# Substitutions in a nanobody against a Gemmatimonadales outer membrane protein

The target is an outer membrane beta-barrel protein from a Gemmatimonadales bacterium.

Target sequence: MKTLMRGAAVGLALALVAQAAQAQAGVSLGLGAGAVVPTGSMADVNSLGWSGQAALRVKPGASPVGFQVDAFYTRLGLENDLDGHSRMIGGTANAVFAFPSAAVARPYLIGGLGLYNGKATLEGFGSTDSDTKFGANAGAGFDFKLGPAALYAEGRFHAIFKAAVDTETFEEKTAYMIPLTVGLRWSLR

Starting nanobody, numbered sequentially along the chain: QVQLVESGGGLVQPGGSLRLSCAASGITNNIYASGWYRQAPGKQRELVARSTSPDRTIYADSVKGRFTISRDNDKSTVYLQMNSLKPEDTAVYYCNIIYLPEKGWFPEESWGQGTQVTVSS

Here is the predicted structure of the unmutated complex.
Amino acid sequence: MKTLMRGAAVGLALALVAQAAQAQAGVSLGLGAGAVVPTGSMADVNSLGWSGQAALRVKPGASPVGFQVDAFYTRLGLENDLDGHSRMIGGTANAVFAFPSAAVARPYLIGGLGLYNGKATLEGFGSTDSDTKFGANAGAGFDFKLGPAALYAEGRFHAIFKAAVDTETFEEKTAYMIPLTVGLRWSLR
Amino acid sequence: QVQLVESGGGLVQPGGSLRLSCAASGITNNIYASGWYRQAPGKQRELVARSTSPDRTIYADSVKGRFTISRDNDKSTVYLQMNSLKPEDTAVYYCNIIYLPEKGWFPEESWGQGTQVTVSS
């Protein structure tokens, strides 16, 4: 079931790109990196981290609304002089709302759903169990034209359901993080 | 639910000794890191001792040579042996632990309620 669902998600993403090409929509590739700020209970044991991101955006014609799929890798240090790290990988499928602008900076909003896989490792001791969790994300950013490519800056908020545990009740709860990303976006069409 | 219960505090004369215990319940794996902190009235909480896995131990300068942190992983219990006690050691002593939960992706930190230590003649 999980392998079939992952294959279906990849297949859907590829189908959307193919349909956009037939509809003469714009397609762009973004590659970025940045800092990741843990929040909520995640901040209790994780420190500032870094991430890498790849994004494929499809935007029909003159519509302010497009679609974007992201893949990312995130690595966080641990607080309290703990020797180890947390890592997360994931993919999100999002709607993008790009505002028209005469200025070089073009703002956008983004939001959607995704799948996340994380774990923490303590050096010389062990790791938490990793698994795949469902989550939602939302954010905002800007594109700045730099000739053949655009520089982008983005803040994103991720809520990853059931990825953390409440210390008082031991019930699963939501983990949160905020990637702050800078990157380059190239038009492919 | 992980709960930490400190015990072994009390009233002792200067030069005496106490052994604090911090029993953890609800943990199925070994403790990764443990520590003792203290807070005197009107003062900030300060680190007294911390031990991690692998065996790395840090003591506050004011207690080096007098206090010893240890643990028994089979009993999920953390200890603080306090020798040569001084009136300035009077405080509420708190333990904490860091462990890997069975669910969730991240290490967890848990704190005890505190136990009073009073050193007075």

Every structure and every effect on binding described here is a computational prediction rather than a measurement.

## P107D

The first design replaces P107 in the nanobody's CDR3, a proline that rests against target residues A120 and L122. On this prediction, P107D would leave binding about the same.

The aspartate touches target L78 instead, and CDR1 rearranges its contacts around target F125. Charge seems an unlikely match for these nonpolar neighbors, but the short side chain appears to be accommodated. The starting design remains the current lead.

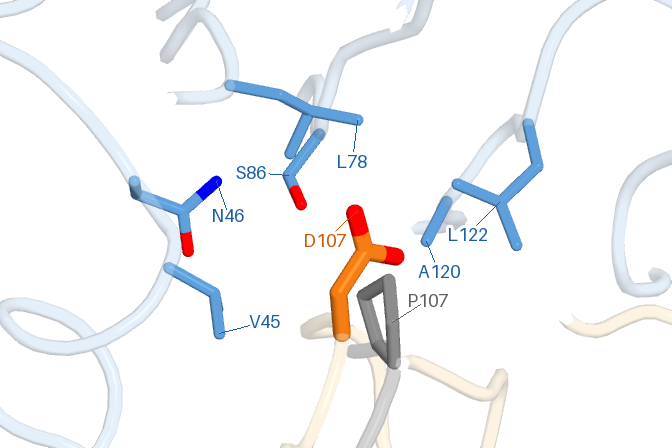
P107D beside target L78, A120 and L122, with the old side chain in gray, the new one in orange and target residues in blue. In every panel, a dashed line is a polar contact in that particular model; the discussion ignores those that don't recur across predictions.

## W105N

W105, also in CDR3, lies against a broad target surface that includes M88, Y116, G118, K133, I160 and A163, and it hydrogen bonds to target D131 and the G118 backbone. The W105N variant's predicted affinity sinks below that of the current lead.

No reliable pose emerges for this design. A small, polar asparagine probably cannot cover the surface that the aromatic rings occupy, and W105 stays.

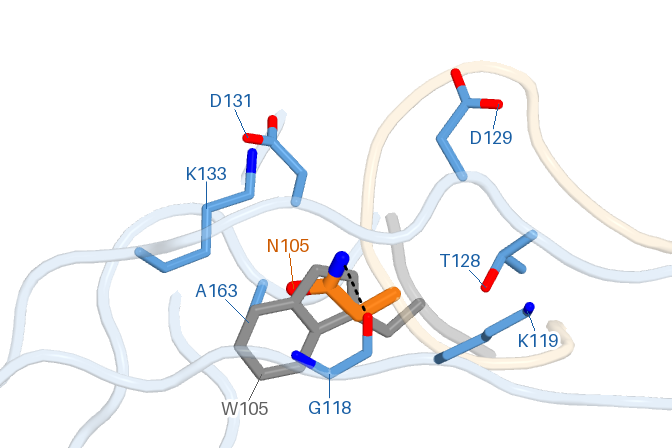
The W105N substitution with target G118, K119, D131, K133 and A163.

## T52P

T52 sits in CDR2 and makes no consistent contact with the target. Once T52P is in the sequence, affinity is expected to be much higher.

The proline packs against target L82. In CDR1, I31 settles onto target L122, F125 and G126, while N30 leaves target F125 and Y32 lets go of target L82 and D83. Proline offers a nonpolar ring and restricts the backbone, so the gain may reflect both the new packing and a better loop shape. This design becomes the current lead.

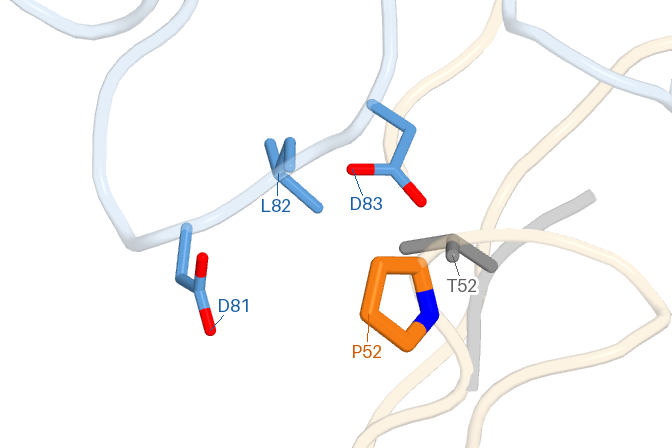
T52P near target D81, L82 and D83, with the old binder laid onto the new pose.

## I98Y

In the current lead, I98 of CDR3 shares target L82 with the newly introduced P52. Judged against that lead, the I98Y variant's modelled hold on the target is looser.

The tyrosine still touches target L82 and reaches target N80, adding a hydrogen bond. However, binder I31 loses its packing as N30 and Y32 take over. The bulky ring may disturb the neighboring loop at a cost the hydrogen bond cannot repay, and I98 is kept.

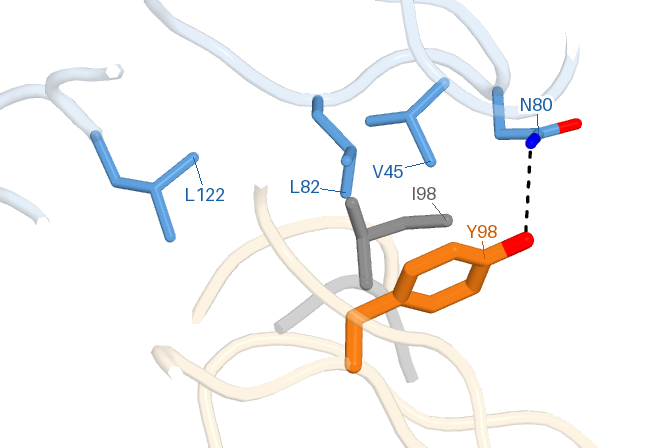
I98Y among target V45, N80, L82 and L122.

## R50Q

R50 in CDR2 now lies against target N80 and hydrogen bonds to its backbone. The predicted affinity for R50Q is essentially unaltered.

Glutamine preserves the backbone hydrogen bond, although the packing goes. In this pose, a hydrogen bond donor seems sufficient and the positive charge dispensable. With no gain, the current lead retains R50.

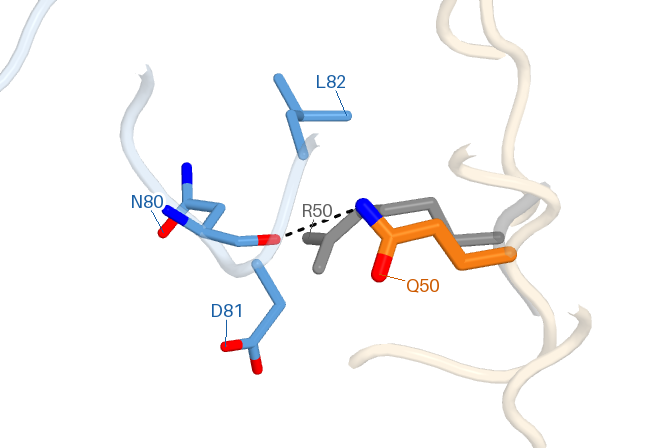
R50Q alongside target N80, D81 and L82.

## I98L

This design returns to binder I98 and its contact with target L82, exchanging isoleucine for its isomer. On this prediction, I98L would make binding weaker.

Leucine also packs against target L82, but binder I31 loses target L122 and binder W105 loses target K119. Since both tyrosine and leucine fall short, hydrophobicity alone seems insufficient here. Isoleucine branches close to the backbone, and that shape may help position the surrounding loops. It stays.

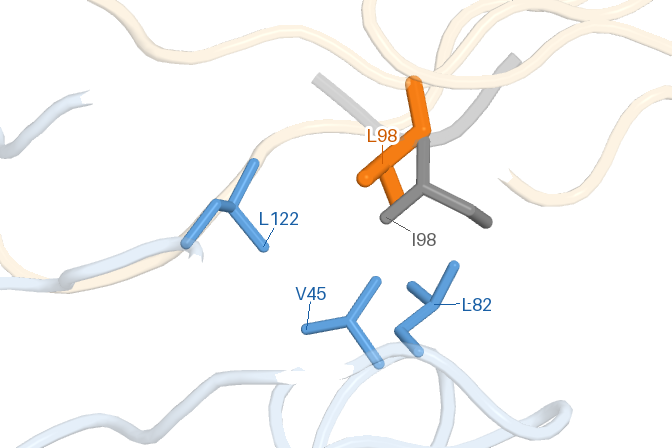
I98L with target V45, L82 and L122.

## Y32L

Y32 in CDR1 only grazes target L122 and F125 in the current lead. The Y32L variant's computed affinity drops far below the lead's.

Its pose is too uncertain to interpret, and the faint contacts of Y32 do not explain so large a loss. The aromatic ring may support the nanobody's own loops, a role that target contacts would not reveal. Y32 is retained.

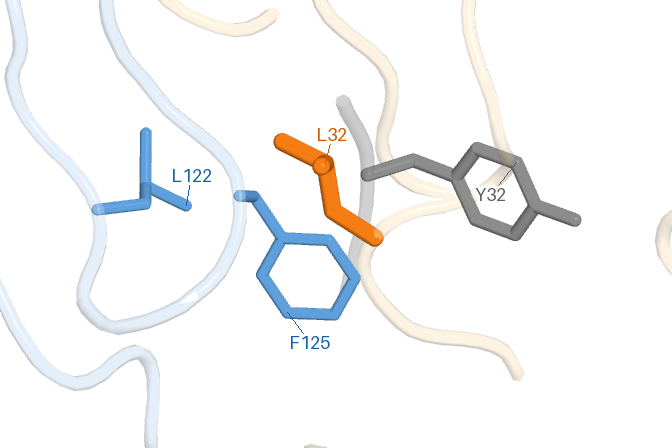
Y32L next to target L122 and F125.

## W105H

Here histidine replaces binder W105, whose contacts run from target M88 and I160 across Y116 to K119 and on to D131 and K133. With W105H in the sequence, affinity is expected to be lower.

Histidine still hydrogen bonds to the target backbone at G118 and to D131, but it loses target M88, K119 and I160. The pose shifts, and binder I31 gives up its packing. As with asparagine, a smaller and more polar side chain seems to serve this site poorly, so the current lead is unchanged.

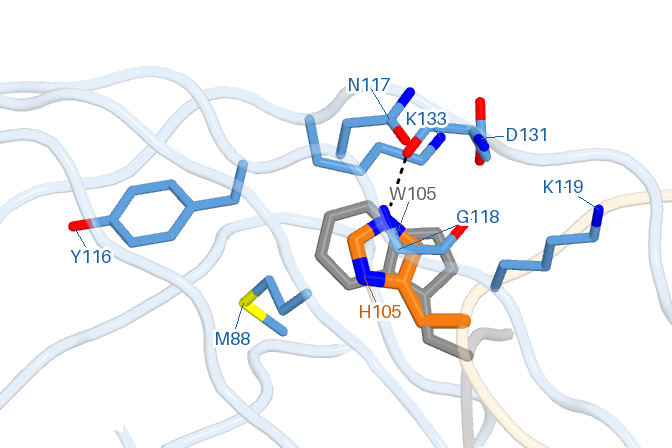
W105H among target M88, Y116, G118, K119, D131 and K133.

## P107L

Binder P107 now nestles against target V45, L78 and A120. Compared with the current lead, the P107L variant's predicted grip is much looser.

Leucine keeps target V45 and L78 and trades A120 for L122. Elsewhere, binder L100 loses target L122, binder A33 loses target F125, and the salt bridge from binder R56 to target D81 breaks. Aspartate is tolerated here in the starting design, so leucine's bulk is a likelier problem than the loss of proline itself, though the backgrounds differ. P107 stays.

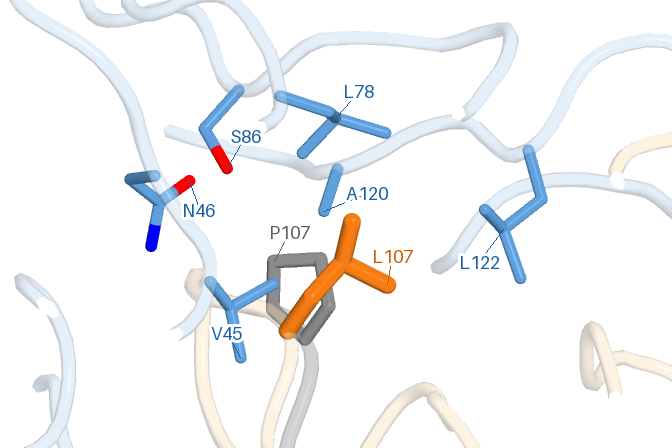
P107L with target V45, L78, A120 and L122.

## P54I

P54 in CDR2 rests on target G124 and F125. The modelled affinity for P54I is reduced.

Isoleucine touches the same residues, and binder P52 and S53 even gain contacts with target D83 and E123, respectively. The contacts therefore do not account for the decline. Proline's restraint on the CDR2 backbone may be what matters, and it is kept.

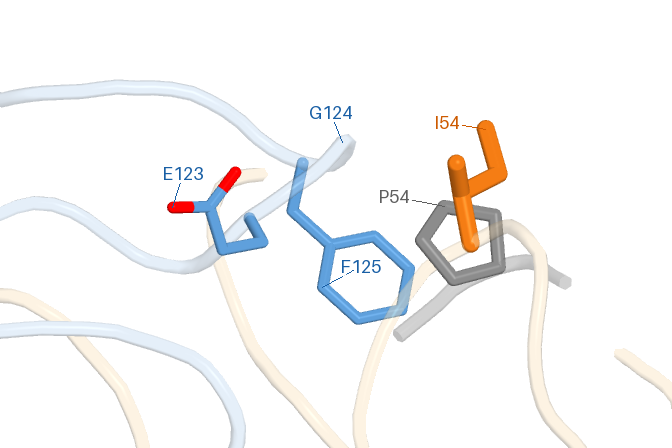
P54I beside target E123, G124 and F125.

## Y99P

Y99 in CDR3 makes only glancing contact with target L122 and T167. On this prediction, Y99P would make binding much weaker.

The design yields no dependable pose. Proline removes both the aromatic ring and a backbone hydrogen bond donor, and it may distort the stretch between binder I98 and L100, both of which pack against the target. Y99 remains.

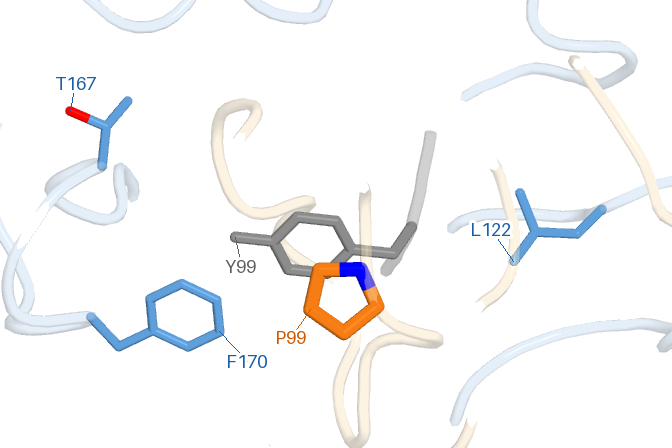
Y99P near target L122, T167 and F170.

## K103S

K103 in CDR3 leans against target E172. The K103S variant's predicted affinity stays about level with that of the current lead.

Serine maintains that contact and adds a hydrogen bond to the glutamate. A small polar residue apparently does as well as a long, charged one in this pose. The current lead keeps K103.

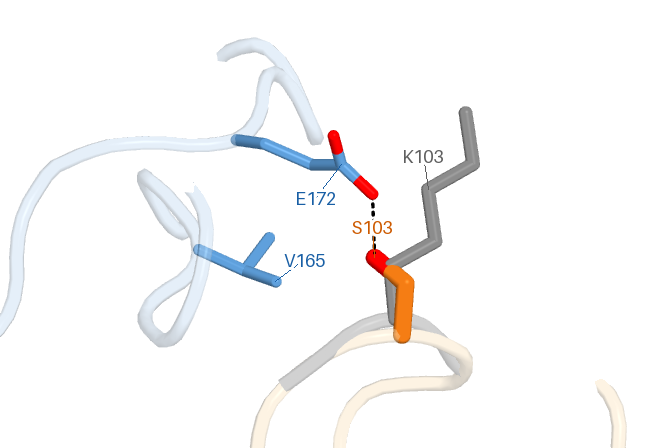
K103S with target V165 and E172.

## W105F

This design puts phenylalanine in place of binder W105, which combines broad packing, including on target M88 and I160, with hydrogen bonds to target G118, D131 and A163. Once W105F is in the sequence, affinity is expected to be higher.

Phenylalanine gives up those hydrogen bonds and target K119 but keeps the remaining packing, including the M88 and I160 contacts that histidine loses. The nearby loop also resettles: binder P101 moves from target V165 to T128, and binder E102 and K103 engage target D129. Together, the substitutions at 105 suggest that a nonpolar aromatic face matters more than side-chain hydrogen bonding. The T52P/W105F design becomes the current lead.

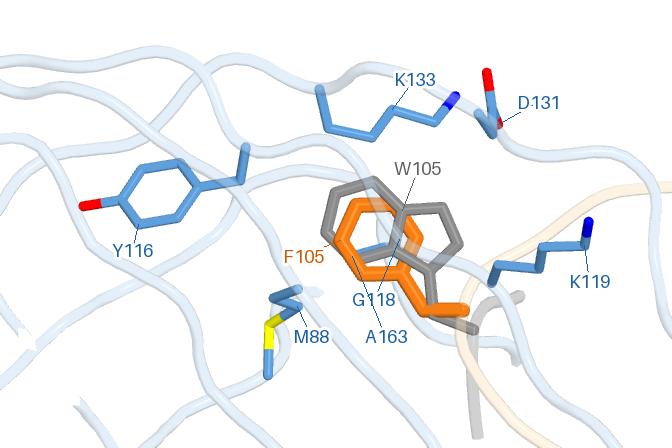
W105F among target M88, Y116, G118, D131, K133 and A163.

## F106Y

The next CDR3 residue, F106, packs against target M42, S86, A163 and A175. Judged against the current lead, the F106Y variant's computed hold is looser.

Tyrosine keeps target M42 and A175 but trades S86 and A163 for S41, V45 and A164. Binder K103 also loses target D129 and its salt bridge to target D131. The added hydroxyl finds no hydrogen bond partner on the target and probably displaces the ring in this largely nonpolar site. F106 stays.

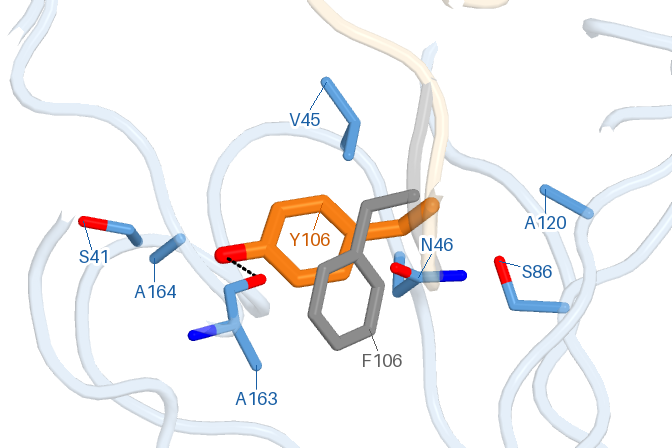
F106Y with target S41, V45, S86, A163 and A164.

## I31R

I31 in CDR1 lies against target F125 and G126. The predicted affinity for I31R is improved.

Arginine still packs on target F125 and adds a hydrogen bond to the backbone of target S127. Binder R50 gains a hydrogen bond to target N80 and a salt bridge to D81, although binder S53 releases target D83. Arginine probably suits the spot because its long stem can cover an aromatic ring while its polar tip reaches the backbone beyond. I31R joins the current lead.

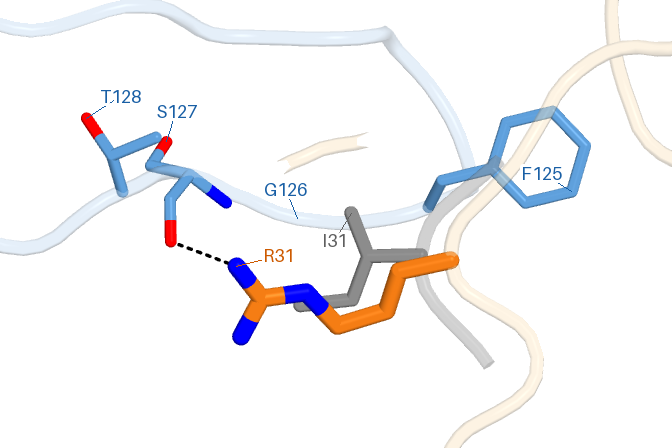
I31R beside target F125, G126, S127 and T128.

## G104L

G104 in CDR3 uses its backbone to hydrogen bond with target T128 and D129. On this prediction, G104L would make binding much weaker.

Leucine keeps the T128 bond and adds packing on target A163, A164 and V165, but the D129 bond disappears. Binder P101 also loses target T128, and binder L100 loses target G126. Glycine probably allows a close approach and a backbone shape that leucine cannot match, so G104 is retained.

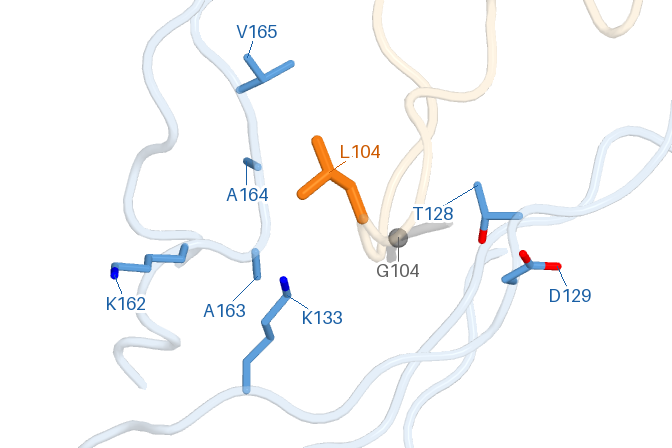
G104L with target T128, D129, A163, A164 and V165.

## The I31R/T52P/W105F design

The best design overall carries I31R/T52P/W105F. It is predicted to bind far better than the starting nanobody, with a confidently modelled interface.

Final sequence: QVQLVESGGGLVQPGGSLRLSCAASGITNNRYASGWYRQAPGKQRELVARSPSPDRTIYADSVKGRFTISRDNDKSTVYLQMNSLKPEDTAVYYCNIIYLPEKGFFPEESWGQGTQVTVSS

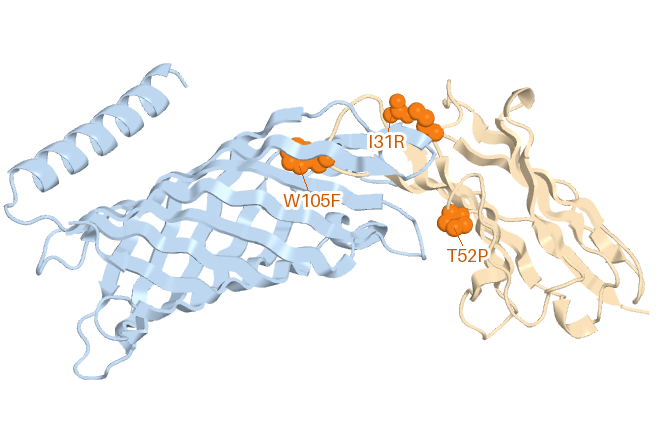
The whole final complex, with the target in pale blue, the binder in pale orange and side chains that differ from the start as orange spheres.

## What this target wants from a binder

The predictions favor an interface carried largely by CDR3. Binder position 105 suits a nonpolar aromatic ring against target M88, Y116 and I160, with phenylalanine preferred to tryptophan. Position 106 favors phenylalanine over tyrosine near target M42 and A175. Glycine at 104 lets the backbone pair with target D129, and 107 suits a compact residue. L100 spans the target from A120 to T128, though no substitution tests it.

Around target L82, the predictions favor proline at binder 52 and isoleucine at 98. Around target F125, they favor proline at 54 and arginine at 31, which can both pack and hydrogen bond. Binder positions 50 and 103 accept the neutral polar replacements tried, although only in designs that lack their final salt bridges.

The changes to avoid are smaller polar residues at 105, a hydroxyl at 106, and added bulk at 98, 104 or 107. The predictions also favor keeping Y32 and Y99, since a residue with little target contact may still be holding the binding loops in shape.